# A minibinder against a Flavobacterium DUF1877 protein

The binder covers a patch of the Flavobacterium DUF1877 domain-containing protein where helices and strands present hydrophobic side chains, bordered by the target's N-terminus and an acidic loop. All structures and outcomes here come from computational prediction, and no binding has been measured.

Target sequence: MALTGSLYKLSNEELKNQIKNKFSELESLKETADLSYYAIDLLEILNKFSGLGSETVGKIIQGDNSFSPEDGYIGYSSSEEVKINKETILDKITIEKFVEFWETGEQQNFAHTQSQNKTFVLKYFENIKEAYETAVNENMALIFRIG

Starting binder, 76 residues: SDAGGRRLTAAEKREIEAFVKAKIDKGGIKTDLDDLLAEVDKKFSFEGASVRAIRRVAIRMRSKQIYDWFQDFNKR

The two are predicted to dock like this:
Amino acid sequence: MALTGSLYKLSNEELKNQIKNKFSELESLKETADLSYYAIDLLEILNKFSGLGSETVGKIIQGDNSFSPEDGYIGYSSSEEVKINKETILDKITIEKFVEFWETGEQQNFAHTQSQNKTFVLKYFENIKEAYETAVNENMALIFRIG
Amino acid sequence: SDAGGRRLTAAEKREIEAFVKAKIDKGGIKTDLDDLLAEVDKKFSFEGASVRAIRRVAIRMRSKQIYDWFQDFNKR
């Protein structure tokens, strides 16, 4: 099984319940974005070219908080953290800027742009932006499941 | 019953861990779990021990690798 990423949208109250049950009921939640196999590539591209630093970039795709499940990785951000991260980080990285990062990576033979399809990776970056917009509009938290 | 066989010895676990560590170190964060488990199945057979018990060692090591990768990403 290759490493895949998913985002789940939920209320802060539902997030508190998932924390208490050690994220045992993620399948009951609405998946709000599919990242397919590209979560690592998105992180690496953003970290390489955005200039924002790895901790800042990490909040967008792995969350503000972490949990160590039996298999893989779980991150999460409360509704307040999601709003802050969208406004202060994600909104500053336009689709056009991400295309520029990709193209610079291609010119530099960066591994995370050399082995992947540009159209697919761009789609998954768009999925993240849409998920954050929806979550903020609905005052929702996010769970990041990678594994 | 839910018991799949005898417990692995500490020595047996160390053998599996050394093999898996070498594979994880070579493959990095993109190590495919199904491929890893297939290699573990080919490499290890211990009398009385279930395939599931042997695989669990590898699954836990890969899970730790994944979790540690994301924790380490924040520290770059």

The binder meets the target through a loop, the start of helix 2, and helix 3 with its short tail. Each mutant is made from, and compared with, the parent sequence, meaning the best design up to that point.

## The C-terminal stretch of helix 3

Glutamate in place of Asn74, at the end of helix 3, ranks far worse. The asparagine hydrogen-bonds to target Gln62 and, through its backbone, to target Ser54. The mutant has no reliable placement on the target, so a poor fit for the longer, charged side chain is only an inference.

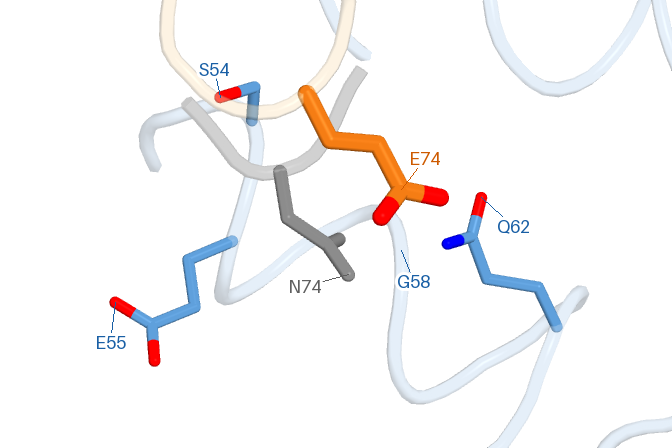
Glutamate (orange) in place of Asn74 (gray), overlaid on the parent's pose, with target Ser54, Glu55, Gly58 and Gln62 in blue. Each close-up shows one of several predicted models, with close polar atoms joined by dashes; the discussion ignores those that don't recur across predictions.

With lysine in place of Gln65, also in helix 3, predicted binding is stronger, and this mutant becomes the parent sequence. Neither residue touches the target consistently. Elsewhere, binder Ile29 gains contact with target Leu3, binder Ile59 with target Asp71, and binder Lys30 hydrogen-bonds to the backbone of target Tyr37. Extra positive charge may suit this acidic surface, but no direct contact explains the gain.

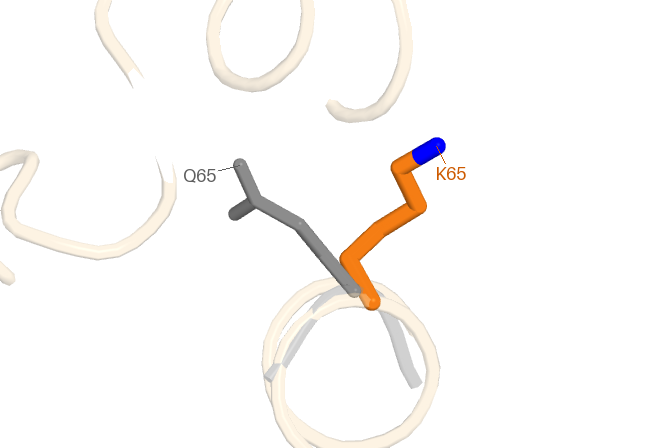
Lysine in place of Gln65, with no target residue near enough to show.

Valine in place of Phe73 is predicted to weaken binding greatly. The ring lies against Leu43, Asn47, Ser54, Val57 and Gly58 on the target's helices. Valine is probably too short to span that surface, and the mutant's position becomes uncertain.

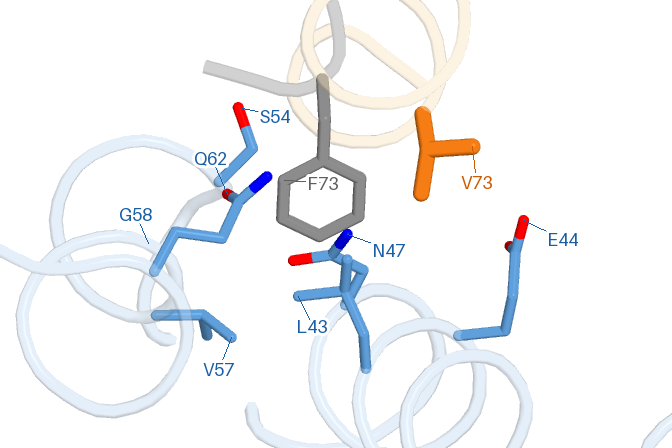
Valine in place of Phe73, near target Leu43, Asn47, Ser54, Val57 and Gly58.

Aspartate in place of Asn74 is far inferior by the score, with no dependable binding mode. Aspartate keeps asparagine's size but cannot donate a side-chain hydrogen bond to target Gln62. Since both acidic replacements fare badly, loss of the amide or repulsion from nearby target Glu55 is a likelier cause than length.

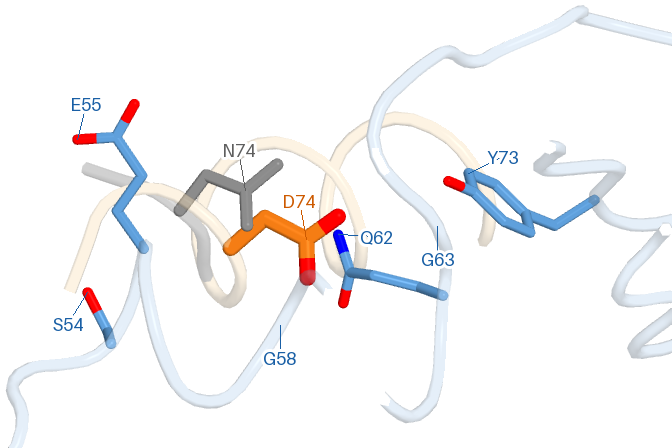
Aspartate in place of Asn74, overlaid on the parent's pose, near target Ser54, Glu55 and Gln62.

Isoleucine in place of Trp69, together with serine in place of Asn74, ranks far worse. The tryptophan covers target Ile40 and Leu43, and the mutant cannot be placed with confidence. Isoleucine offers less surface and serine may not reach target Gln62, so either could be responsible.

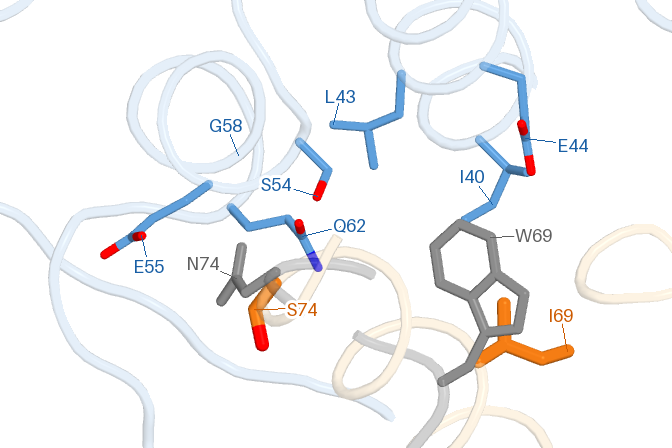
Isoleucine in place of Trp69 and serine in place of Asn74, near target Ile40, Leu43, Ser54 and Gln62.

For tyrosine in place of Ile66, predicted binding is sharply reduced. Isoleucine fits against target Leu3 and Gly72, where there may be no room for a large ring with a polar tip. No trustworthy arrangement emerges for this mutant.

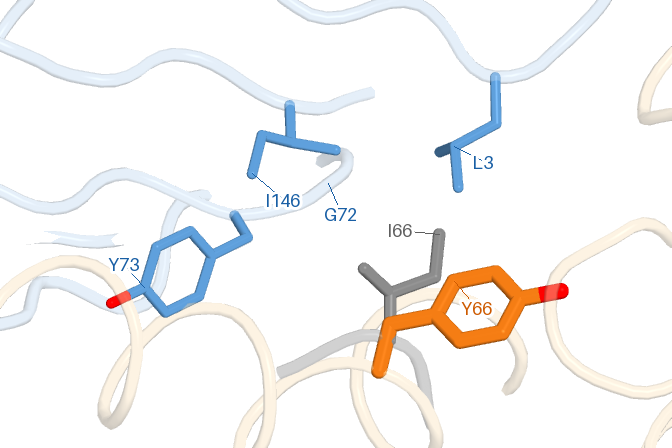
Tyrosine in place of Ile66, overlaid on the parent's pose, with target Leu3, Gly72, Tyr73 and Ile146.

## Around the target's N-terminus

Lysine in place of Leu33, at the start of helix 2, ranks better and is carried forward. Both residues make a backbone-to-backbone hydrogen bond with target Met1. Lysine exchanges leucine's packing against that methionine for a salt bridge to target Asp71. The new charge pair appears to outweigh the hydrogen bonds lost from binder Lys30 and Ser63 to the target's backbone.

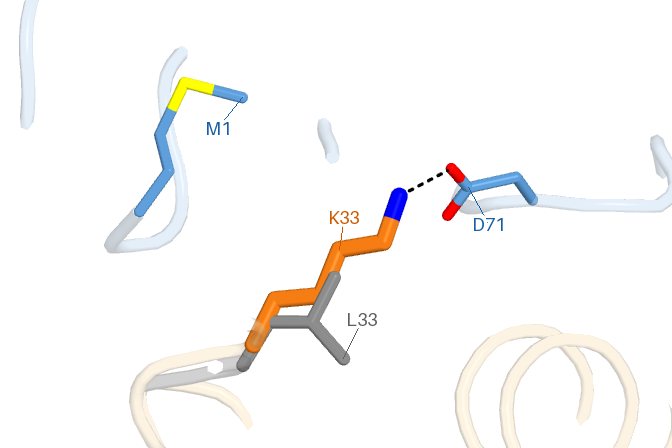
Lysine in place of Leu33, with target Met1 and Asp71.

With lysine in place of Ile29, in the binder's loop, predicted binding is weaker. Isoleucine rests on target Leu3 and Ile40, whereas lysine finds no lasting partner. Binder Lys30 also leaves target Ile40, and binder Asp32 and Lys33 lose hydrogen bonds to target Ala2 and Met1, respectively. This suggests that a hydrophobic anchor positions the whole loop.

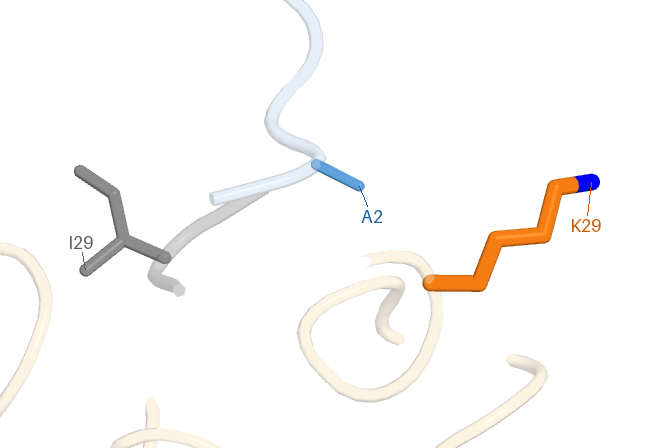
Lysine in place of Ile29, with the parent overlaid on the mutant's pose, beside target Ala2.

## The hydrophobic centre and its acidic edges

Leucine in place of Lys33, combined with leucine in place of Phe70 in helix 3, is inferior by the score. Position 33 gives up its salt bridge to target Asp71. Binder Leu70 still reaches target Gln62, Tyr73 and Ile146, but not Ile40 and Leu43, which the ring also touches. Binder Asn74 loses its hydrogen bond to target Gln62. Because the mutant reverses a favorable substitution, the decline cannot be assigned to Leu70.

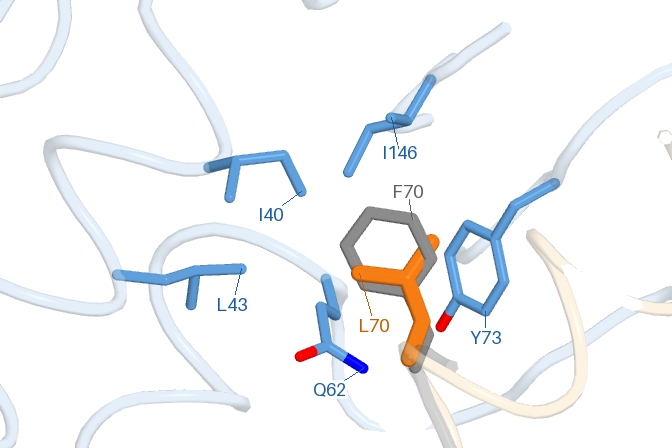
Leucine in place of Phe70, with target Ile40, Leu43, Gln62, Tyr73 and Ile146.

Threonine in place of Asp32 in the loop and histidine in place of Arg56 in helix 3 are together predicted to weaken binding. Aspartate hydrogen-bonds to the backbone of target Met1 and Ala2, while threonine merely lies against them. Histidine only grazes target Glu70, which loses its salt bridges to binder Arg56 and Arg60. Either set of lost polar contacts could matter.

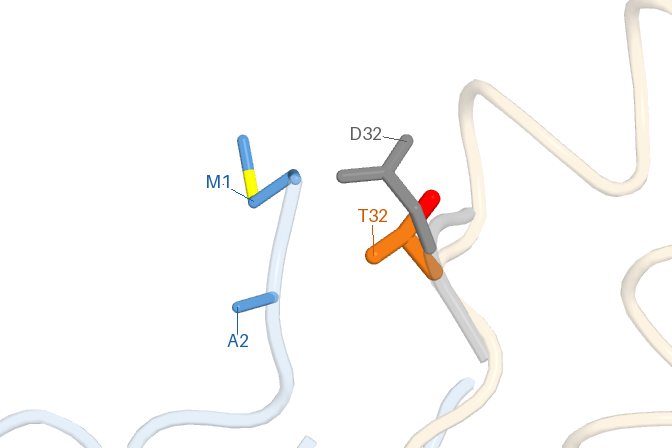
Threonine in place of Asp32, with target Met1 and Ala2.

The mutant with threonine in place of Ile29 and isoleucine in place of Arg56 ranks far worse. Threonine stays on target Ile40 and gains backbone hydrogen bonds with target Met1 and Ala2, but leaves target Leu3. Isoleucine cannot pair with target Glu70. The salt bridge from binder Lys30 to target Asp41 also disappears, as does the hydrogen bond from binder Asp32 to target Met1. A shifted loop and lost charge pairs may both contribute.

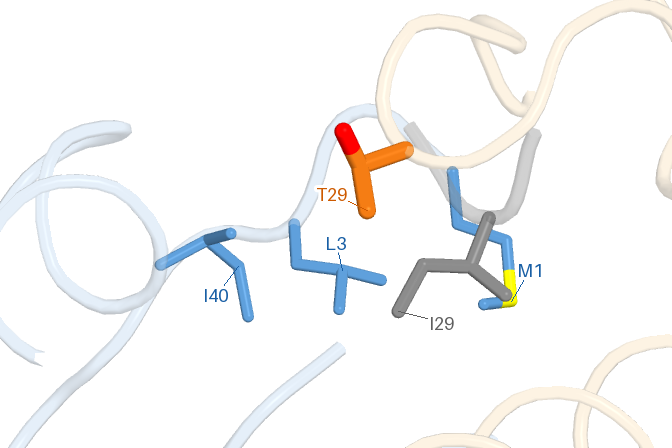
Threonine in place of Ile29, with target Met1, Leu3 and Ile40.

With alanine in place of Ser63 and leucine in place of Phe70, both in helix 3, predicted binding is improved, and both enter the parent sequence. Serine's hydrogen bonds to the backbone of target Pro69 and Gly72 give way to alanine nestling against target Asp71 and Gly72. Leucine again contacts target Gln62, Tyr73 and Ile146. Binder Trp69 gains contact with target Glu44 and binder Lys30 regains its bond to target Tyr37, although some contacts lapse, including the hydrogen bond from binder Tyr67 to target Ser66. Alanine's preference for helices may help, but neither substitution is tested alone.

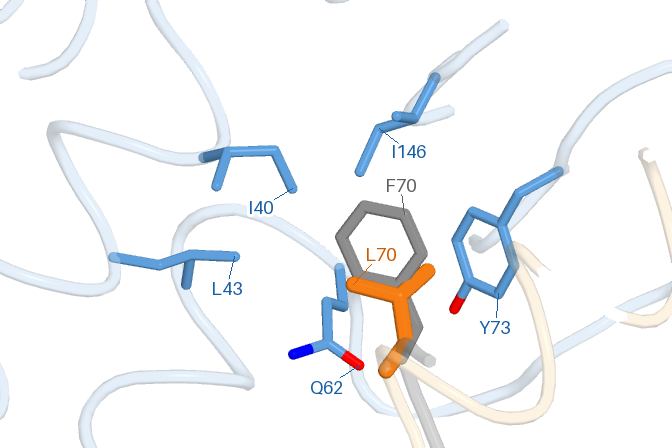
Leucine in place of Phe70, among target Ile40, Leu43, Gln62, Tyr73 and Ile146.

## The rim of the interface

Lysine in place of Arg56 plus alanine in place of Tyr67, both in helix 3, leaves predicted binding essentially unchanged, and the parent sequence stays. The salt bridge to target Glu70 fades to a glancing contact, and alanine does not retain tyrosine's packing against target Tyr73. Both interactions seem dispensable here, though a new contact between binder Lys30 and target Leu3 may compensate.

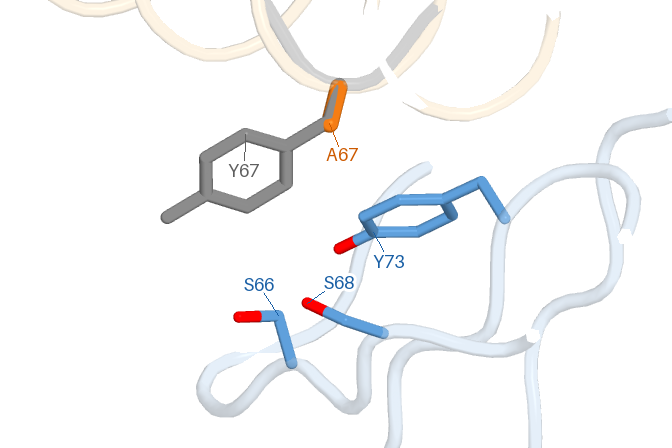
Alanine in place of Tyr67, with target Ser66, Ser68 and Tyr73.

Asparagine in place of Lys30, in the loop, ranks about the same and is not kept. Lysine bonds to the backbone of target Tyr37, lies along target Ile40 and pairs with target Asp41, whereas asparagine only brushes the surface. The contacts do not explain why losing them costs so little.

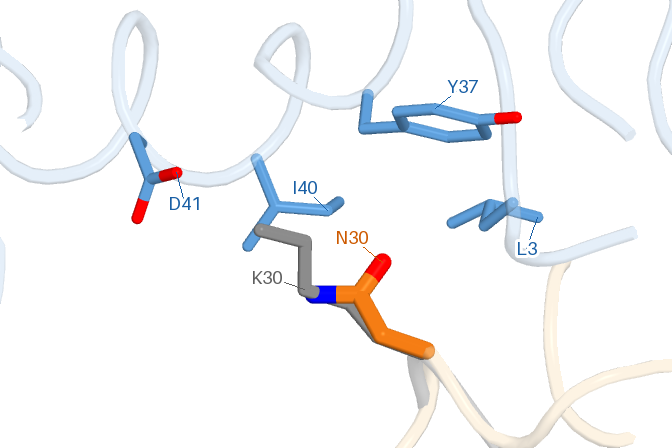
Asparagine in place of Lys30, with target Leu3, Tyr37, Ile40 and Asp41.

Glutamate in place of Arg62 and serine in place of Tyr67, both in helix 3, make predicted binding much weaker. Arginine forms a salt bridge with target Asp71, which glutamate would be expected to repel. The earlier tolerance of alanine at position 67 points toward the charge reversal, but the substitutions are not separated and the mutant's placement is unreliable.

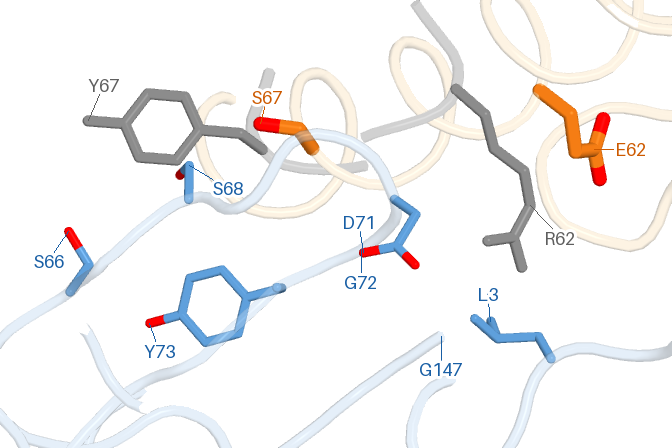
Glutamate in place of Arg62 and serine in place of Tyr67, near target Ser66, Ser68, Asp71 and Tyr73.

Phenylalanine in place of both Lys30 and Asp32 is far inferior by the score. The rings touch target Ile40, Met1 and Ala2 but make none of the original residues' hydrogen bonds or the salt bridge to target Asp41. Binder Asp34 also loses its bond to the backbone of target Met1. Nonpolar contact seems a poor replacement for polar pairing along this loop.

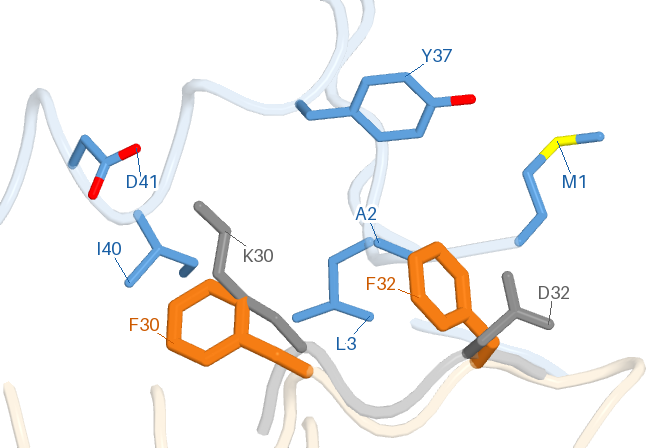
Phenylalanine in place of Lys30 and Asp32, near target Met1, Ala2, Ile40 and Asp41.

## The whole interface

The best design has lysine in place of Leu33 and Gln65, alanine in place of Ser63 and leucine in place of Phe70. It ranks far better than the starting binder, and its interface is predicted with confidence.

Final sequence: SDAGGRRLTAAEKREIEAFVKAKIDKGGIKTDKDDLLAEVDKKFSFEGASVRAIRRVAIRMRAKKIYDWLQDFNKR

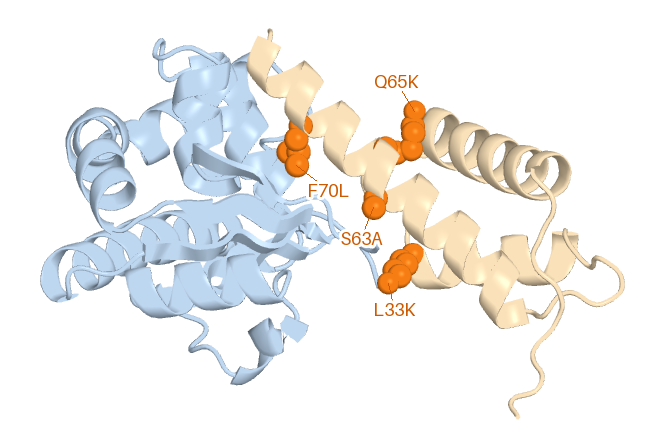
The final complex, with the target pale blue, the binder pale orange and the substituted side chains as orange spheres.

The predictions favor a hydrophobic face on binder helix 3: a large ring at 73 against the target's helices, a compact aliphatic residue at 66 against target Leu3, and a neutral amide at 74 for target Gln62. Binder Trp69, Ala63 and Leu70 suit this face too, though the evidence comes only from paired substitutions.

Around that face, they favor positive charge at binder position 33, and probably 62, to meet target Asp71, along with lysine at 65. The binder's loop does best with a hydrophobic residue at 29 and, judging from double mutants, aspartate at 32 to engage the target's N-terminal backbone. Binder positions 30, 56 and 67 each tolerate at least one replacement. The changes to avoid are acidic residues at 74 and probably 62, a small side chain at 73, a bulky ring at 66, and polar or charged residues at 29.